# Side-chain swaps in a minibinder against an acyl carrier protein

The target was an acyl carrier protein from Streptomycetaceae.

Target sequence: MQPEFDEVEIRRLVTKQVESLTGTSAGEDDDLFDLGLTSANAALLSTWIEATFGVPVTMRTVFERPEIGLLVAAIAQPPGGGDRT

Starting binder: SPSVEELIRQIKRAIKIANEDIPLLKEAKKEGDEESYELHLKGFDEAYDLLKEAIKELEKKPETEEEKELLVAFKEEAEKIEEELKKIKEENN

Predicted complex (target, then binder):
């Protein structure tokens, strides 16, 4: 695991991508689906997150943690911990 | 494990997402837009799986009469959502 991004940068990039997908300003605690994120855009968002940060974030994660603050935390500290073998 | 409050929140969100996807699936199928259909179906399937899992977890934890009444309503919505998907998948028969 080689994190290239700190949490501040992760938040900046994720917020920018969410705003691009929804066409709406997004705050840290806003529910993205209330802001207009569709399930299709959630799929695109999860794919973009994995491609950008190398973290296996799924549509399920986006559905369960639909706030930017929660997504950023999941990216910075992915569930199931790092593989340290 | 999620609290009762968190499970209720997850269920309500999953129902909302699934219900929003239903008309999009119908439109995509009617228009022959396979790419849009598959994308919305993927989103629907994930929301529905979360819905069923969260209902199953909530069943283990009923504490108040209000929570039991919500659980009944959630199960009814899940059945409606499943029926709508079934109709969409079978509409060209």
């Amino acid at each position: 695991m080689q994190p290239e991004f700190d949490e501040v940068e992760i938040r900046r990039l994720v917020t920018k991508q969410v705003e691009s997908l929804t066409g709406t300003s997004a705050g840290e605690d806003d529910d993205l689906f209330d802001l207009g994120l569709t399930s299709a855009n959630a799929a695109l968002l999860s794919t973009w997150i994995e491609a950008t940060f190398g973290v296996p974030v799924t549509m399920r994660t986006v559905f369960e943690r639909p706030e930017i603050g929660l997504l950023v935390a999941a990216i910075a500290q992915p569930p199931g911990g790092g593989d340290r073998t | 494990s999620p609290s009762v409050e968190e499970l209720i929140r997850q269920i309500k969100r999953a129902i909302k997402i699934a219900n929003e996807d239903i008309p999009l699936l119908k439109e995509a199928k009617k228009e022959g837009d396979e790419e849009s259909y598959e994308l919305h179906l993927k989103g629907f399937d994930e929301a529905y799986d979360l819905l069923k899992e969260a209902i199953k977890e909530l069943e283990k934890k009923p504490e108040t009469e209000e929570e039991k009444e919500l659980l009944v309503a959630f199960k009814e919505e899940a059945e409606k959502i499943e029926e709508e998907l079934k109709k969409i998948k079978e509409e060209n028969n």

Every structure and every effect on binding described here was predicted by computation, not measured.

## Variant 1

S36K+L39F+A47S+L50F greatly improved predicted binding and became the parent. On the binder's second helix, Phe50 lay against target Arg60 and Phe63, giving up leucine's contact with Glu64. Ser47 stayed on target Phe63 and Phe39 on target Ala40, while position 36 made no lasting contact before or after.

Binder Arg13 and Ala14 also settled against target Phe63, although two hydrogen bonds to the target's backbone and the salt bridge from binder Glu46 to target Arg60 disappeared. Closer packing around the Phe63 ring may have outweighed those losses, but no single swap can be credited.

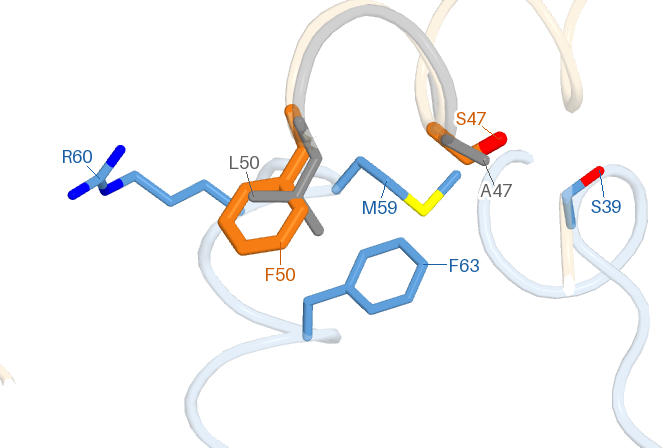
L50F and A47S beside target Met59, Arg60 and Phe63, with old side chains in gray, new ones in orange and target residues in blue. Each close-up shows one of several predicted models, with close polar atoms joined by dashes; the description keeps to bonds found in a majority of the models.

## Variant 2

A14Y+G43F+E53G was strongly disfavored by the calculation, which found no reliable placement for the binder. In the parent, Ala14 on the first helix touched target Phe63, while Gly43 and Glu53 on the second only grazed the target. Tyrosine may have been too large for the space alanine occupied, and a new glycine can loosen a helix, but the three effects could not be separated.

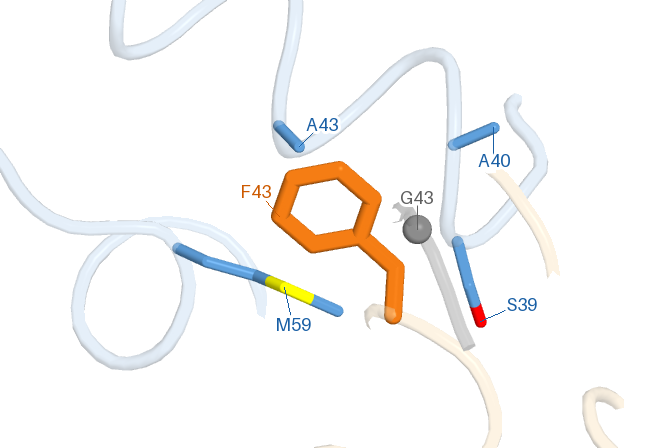
G43F near target Ser39, Ala40, Ala43 and Met59.

## Variant 3

R13W+D21Y+F39N+E57Y was expected to be a much weaker binder, and its position on the target was uncertain. The parent's Arg13 had paired with target Asp31 and Asp34, and its Glu57 with target Arg60. Neutral aromatic rings cannot form those salt bridges. The swaps also replaced a hydrogen-bond partner of target Ser39 and the ring resting on target Ala40, leaving several possible causes.

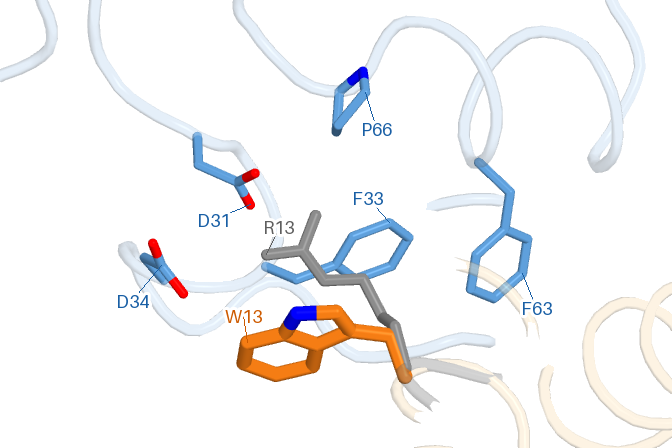
R13W, overlaid on the parent's pose, with target Asp31, Phe33, Asp34 and Phe63.

## Variant 4

With R13V+D21H+E46I, predicted binding fell sharply and no dependable complex emerged. Valine removed the charge facing target Asp31 and Asp34, histidine changed the partner of target Ser39, and isoleucine replaced a glutamate lying along target Met59. Valine and isoleucine both branch close to the backbone, so they may have been poor substitutes for long, flexible side chains.

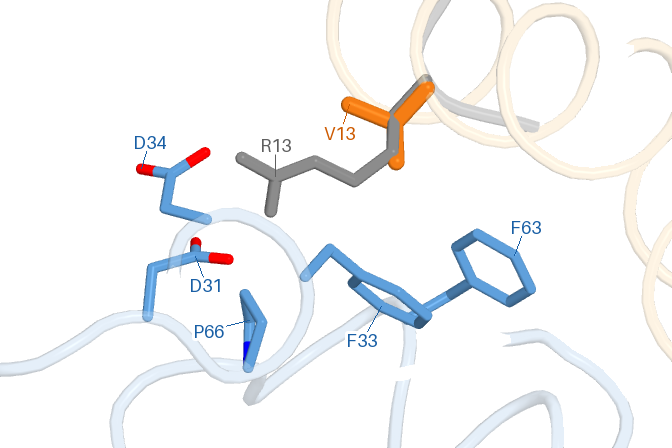
R13V, overlaid on the parent's pose, near target Asp31, Phe33 and Asp34.

## Variant 5

D21Q+F39Q+E46Y+E57Y underperformed badly in silico. In the parent, these four positions had met target Ser39, Ala40, Met59 and Arg60, respectively. Polar glutamine at binder position 39 may cover an alanine methyl group less well than phenylalanine does, but the modelled complex was too uncertain to show what the new side chains did.

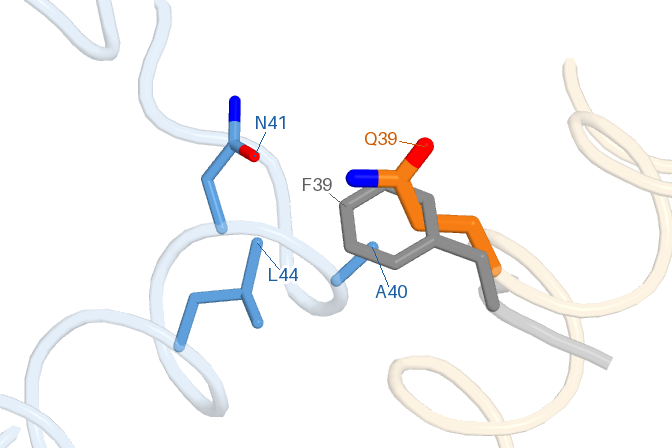
F39Q beside target Ala40, Asn41 and Leu44.

## Variant 6

R13H+D21A+E46Q reduced predicted binding. Binder His13 still leaned on target Phe33 and Phe63 but lacked arginine's salt bridges to Asp31 and Asp34, and binder Arg9 took over only the one to Asp31. Ala21 could not hydrogen-bond to target Ser39 as aspartate had, whereas Gln46 added a bond to the backbone of target Met59.

Binder Gln10, Phe39 and Glu57 also lost contacts. Poorer charge pairing with the target's aspartates was one plausible cost among several.

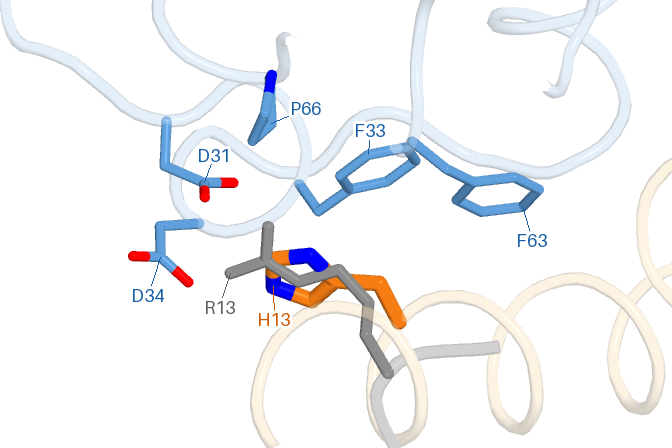
R13H with target Asp31, Phe33, Asp34 and Phe63.

## Variant 7

Q10E+A14K+I17M+F39Q was expected to hurt considerably, and it yielded no trustworthy binding arrangement. The parent's Ile17 had nestled among target Phe33, Ser39 and Phe63, with its Ala14 also on Phe63. Lysine would bring bulk and charge to this largely nonpolar patch, while methionine would change the fit. Glu10 might also have been repelled by target Glu64, which glutamine had touched.

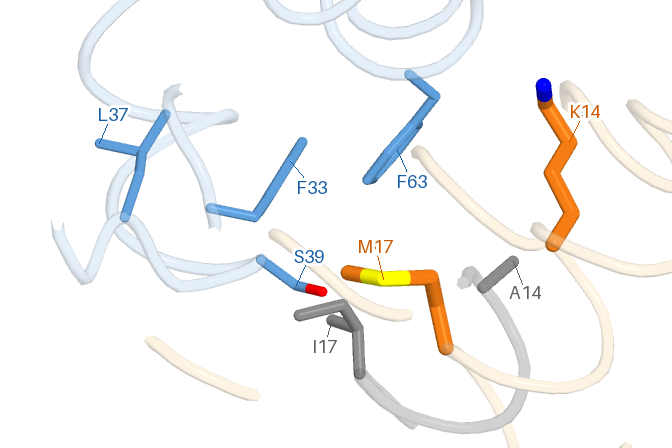
I17M and A14K near target Phe33, Leu37, Ser39 and Phe63.

## Variant 8

The calculation heavily disfavored F44S+S47F+F50Q. Binder Phe47 reached target Phe33, Ser39 and Met59 as well as Phe63, Gln50 stayed against target Arg60 and Phe63, and Ser44 kept the backbone hydrogen bond to target Ser39.

However, binder Arg13 and Ile17 both came away from target Phe63. The new ring may have displaced useful first-helix packing while two other rings were being removed. A side chain that touches more of the target does not necessarily improve the interface.

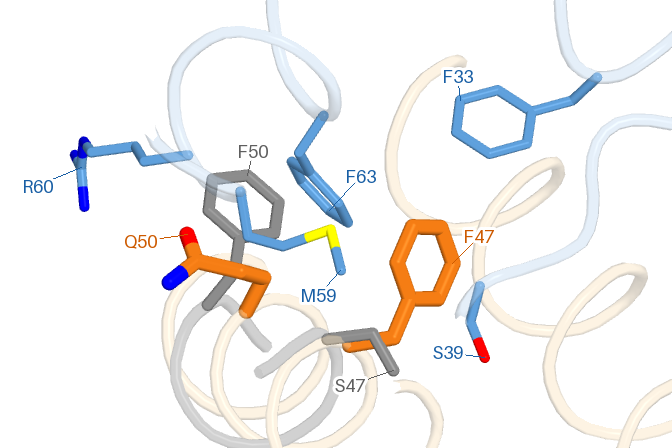
S47F and F50Q with target Phe33, Met59, Arg60 and Phe63.

## Variant 9

Predicted binding was greatly reduced by R13L+I17L+D21S, and the binder could not be placed with confidence. All three swaps lay on the first helix. Leu13 offered no charge to target Asp31 and Asp34, and Ser21 had less reach toward target Ser39. Leu17 remained hydrophobic, but its different branching may have fitted less well between target Phe33 and Phe63.

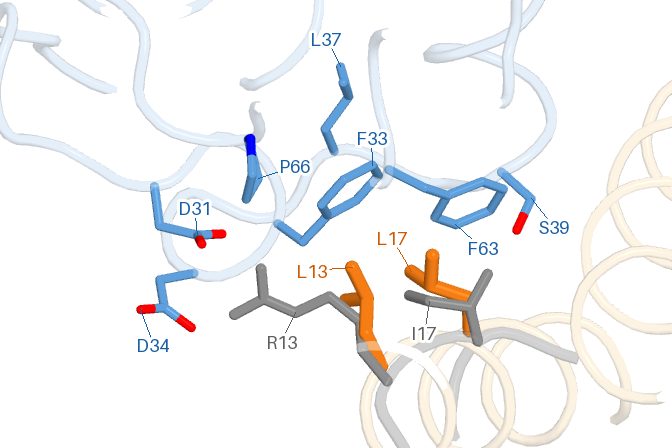
I17L and R13L beside target Asp31, Phe33, Asp34, Ser39 and Phe63.

## Variant 10

Q10Y+D21Q+F39V+F50W fell far behind the parent in silico, without a convincing bound structure. Larger rings replaced binder Gln10, which had touched target Glu64, and binder Phe50, which had covered target Arg60 and Phe63. The partners of target Ser39 and Ala40 changed too. The old contacts did not reveal which swap mattered most.

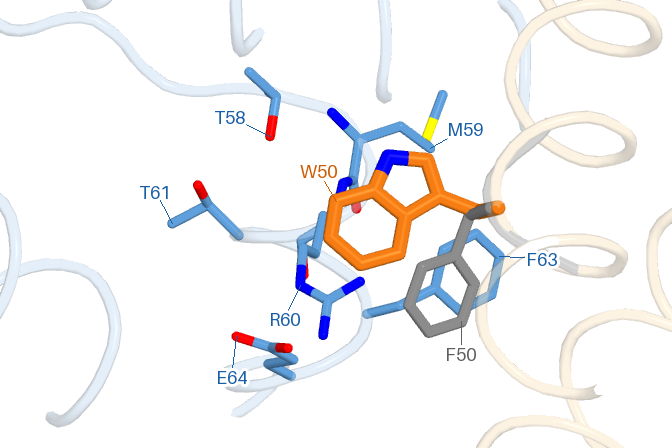
F50W, overlaid on the parent's pose, with target Met59, Arg60, Phe63 and Glu64.

## Variant 11

Q10Y+A14I+F50W+E57Q was expected to bind far more weakly. Yet Tyr10 added contact with target Phe63, Ile14 stayed on that ring, and Trp50 extended to target Met59. The evident loss was the salt bridge to target Arg60, which neutral Gln57 scarcely reached. Three enlarged side chains may have crowded target Phe63, though the contacts alone did not explain so large a drop.

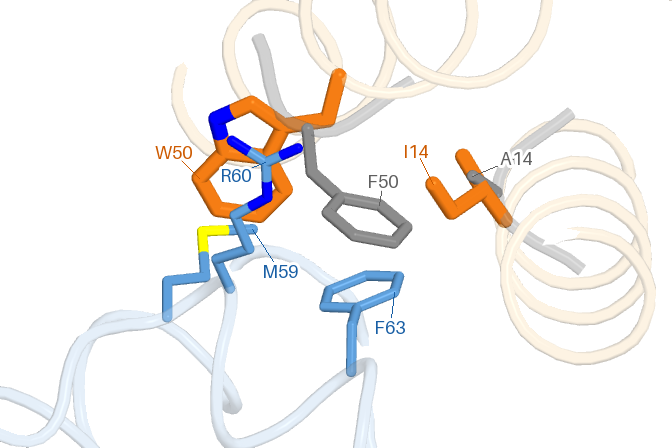
F50W and A14I against target Met59, Arg60 and Phe63.

## Variant 12

R13E+G43Y+F44L was disfavored by a wide margin in the calculation, which gave no credible complex. Glu13 put a negative charge where arginine had paired with target Asp31 and Asp34, making repulsion a likely contributor. On the second helix, tyrosine replaced a glycine that had skimmed the target, and leucine replaced a phenylalanine whose backbone had bonded to target Ser39. Their effects remained unresolved.

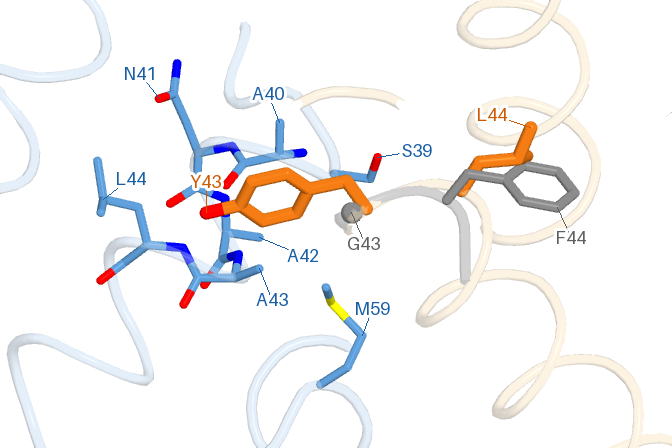
G43Y and F44L, overlaid on the parent's pose, near target Ser39, Ala40, Ala43 and Met59.

## Variant 13

P2V+G43H+E46Q+P62A cut predicted binding severely and left the binder's placement in doubt. Neither loop proline had made lasting contact with the target, so any effect of removing them was probably indirect. Gln46 was a conservative replacement beside target Met59. His43 may have been too polar for the neighboring surface of target Ala40, Ala43 and Met59.

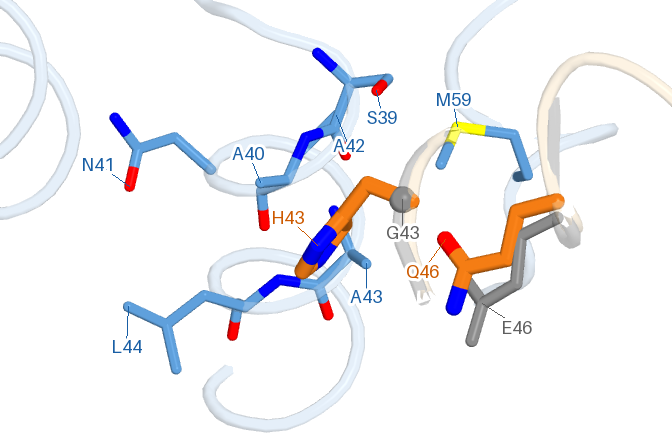
G43H and E46Q, overlaid on the parent's pose, beside target Ala40, Ala43 and Met59.

## Variant 14

Q10Y+I17P+D21S was expected to hurt a great deal. Most contacts survived: Tyr10 remained on target Glu64, and Pro17 touched target Phe33, Ser39 and Phe63, adding a backbone hydrogen bond to Ser39. Binder Ser21 lost the bond to that serine, while binder Ser47 gained one. Proline lacks the amide hydrogen that a helix relies on, so strain in the first helix seemed a likelier cause than missing contacts.

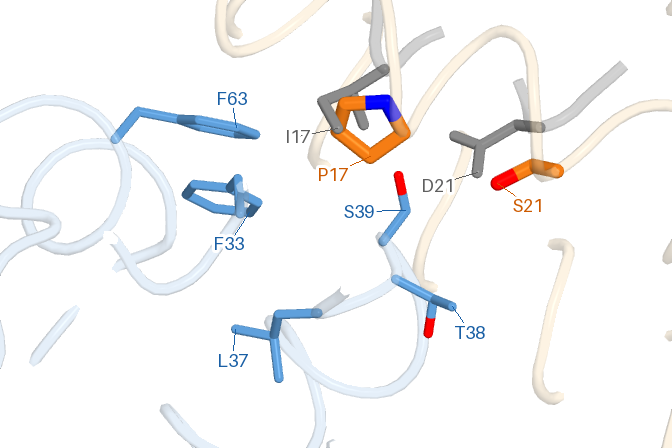
I17P and D21S with target Phe33, Thr38, Ser39 and Phe63.

## Variant 15

R9K+R13A+G43F outperformed the parent in silico and was carried forward. The binder shifted on the target. Ala13 retained contact with target Phe33 and Phe63 while giving up arginine's salt bridges, and Lys9, at a previously unengaged position, paired with target Asp31. Where glycine had hardly reached the surface, Phe43 rested on target Ala43, Ser46 and Met59.

Binder Lys16 and Glu20 gained hydrogen bonds to the target's backbone, and Phe39 moved from target Ala40 to Ala43, while binder Gln10 and Glu57 lost contacts. G43F had also appeared in the disfavored variant 2, so its value may depend on its companions. Perhaps shortening residue 13 let the binder settle in a way that accommodated the ring.

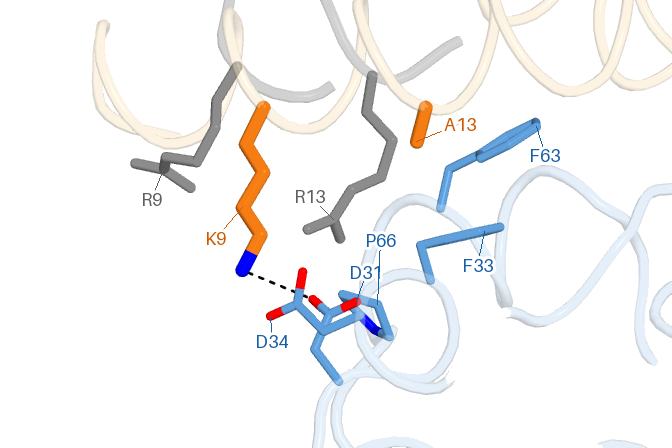
R13A and R9K near target Asp31, Phe33, Asp34 and Phe63.

## Variant 16

A14V+E20N+E46Y was expected to be a weaker binder than the new parent. Val14 stayed on target Phe63, and Asn20 bonded to the backbone of target Leu37 instead of Ser39. Tyr46 reached target Phe63 but gave up Thr58 and the hydrogen bond to Met59. The binder moved, separating its Lys9 from target Asp31 and its Ala13 from target Phe63. A new salt bridge between binder Lys16 and target Asp34 apparently did not compensate.

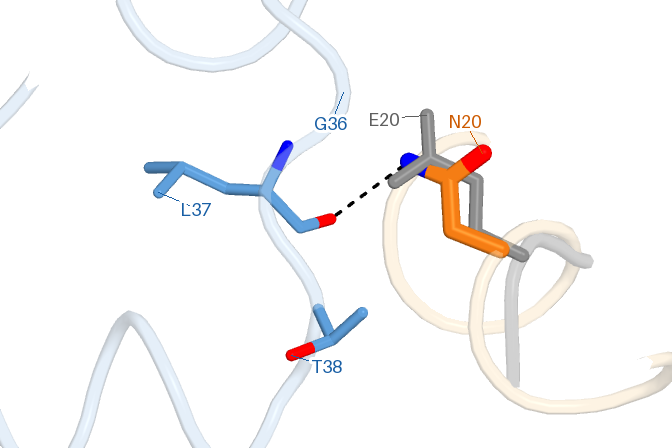
E20N beside target Gly36, Leu37 and Thr38, with the parent overlaid on the variant's pose.

## Variant 17

For E20Q+F43H+E53D, predicted binding dropped steeply. His43 sat on target Ser39 and Ala40, away from the patch that phenylalanine had covered, and Gln20 bonded to the backbone of target Phe33 instead of Ser39. Asp53 preserved the salt bridge to target Arg60.

As the binder shifted, its Ala13 and Ala14 both left target Phe63, and its Lys9 left target Asp31. The smaller, more polar ring at position 43 may have failed to hold the parent's arrangement, though the swap at 20 could also have contributed.

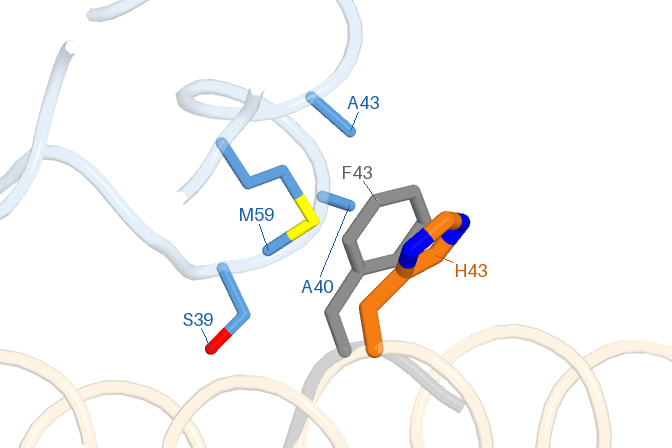
F43H near target Ser39, Ala40, Ala43 and Met59, with the parent overlaid on the variant's pose.

## Variant 18

D21A+E46Q+E53D was favored by the calculation and became the parent. Ala21 gave up the hydrogen bond to target Ser39, but the backbone of binder Ile17 gained one. Gln46 kept glutamate's contacts with target Thr58 and Met59, and Asp53 still paired with target Arg60. Binder Lys9 now also reached target Asp34, and binder Ile17 touched target Thr38.

Removing two negative charges may have suited this acidic target or lowered the cost of shedding water at the interface. Each swap had appeared earlier in a disfavored combination, which shows how little a combined result says about any one member.

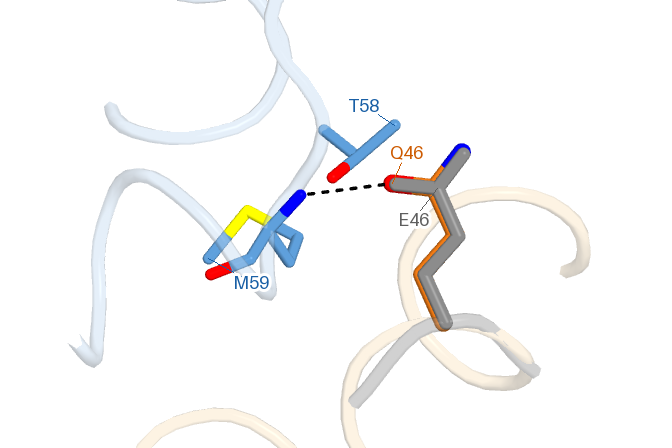
E46Q against target Thr58 and Met59.

## Variant 19

E20K+F39M+H40G+F50Y greatly underperformed in silico, with no reliable model of the complex. Lys20 reversed the charge of a side chain that had bonded to the backbone of target Ser39. Met39 and Gly40 removed rings that had rested on target Ala43 and Ala40, respectively, and Tyr50 added a hydroxyl near target Arg60, Phe63 and Glu64. Any of these could have contributed.

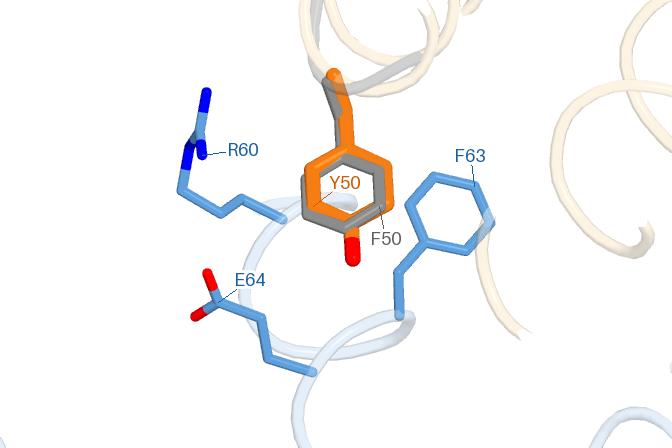
F50Y, overlaid on the parent's pose, with target Arg60, Phe63 and Glu64.

## What the predictions favored

The best design was variant 18, which combined the swaps of variants 1, 15 and 18. It had a confidently modelled interface and was expected to be a much stronger binder than the starting design.

Final binder: SPSVEELIKQIKAAIKIANEAIPLLKEAKKEGDEEKYEFHLKFFDQSYDFLKDAIKELEKKPETEEEKELLVAFKEEAEKIEEELKKIKEENN

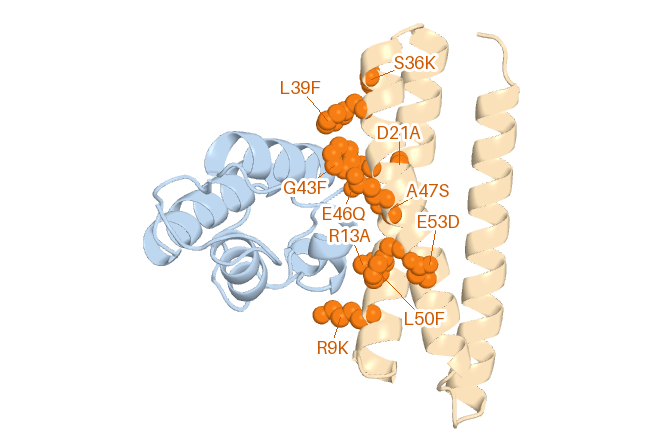
The whole final complex, with the target in pale blue, the binder in pale orange and side chains that differ from the start as orange spheres.

The predictions favored two helices closing around target Phe63, with small side chains at binder positions 13, 14 and 47 and larger hydrophobic ones, Ile17 and Phe50, alongside. Binder Phe39 and Phe43 extended the cover to target Ala43, with Phe43 also reaching target Ser46 and Met59.

Around this center, they favored a positive side chain facing target Asp31 and Asp34, finally supplied by binder Lys9, and an acidic one at position 53 facing target Arg60. Binder Lys16, Glu20 and Gln46 supplied hydrogen bonds to the target's backbone, while alanine sufficed at position 21.

The calculations disfavored combinations that enlarged binder Ala14 or Ser47, replaced Ile17, Phe39 or Phe50, or introduced glutamate at 13, histidine at 43, or tyrosine or isoleucine at 46. Because no swap was tested alone, these are patterns to avoid with some caution, and each is best judged together with its neighbors.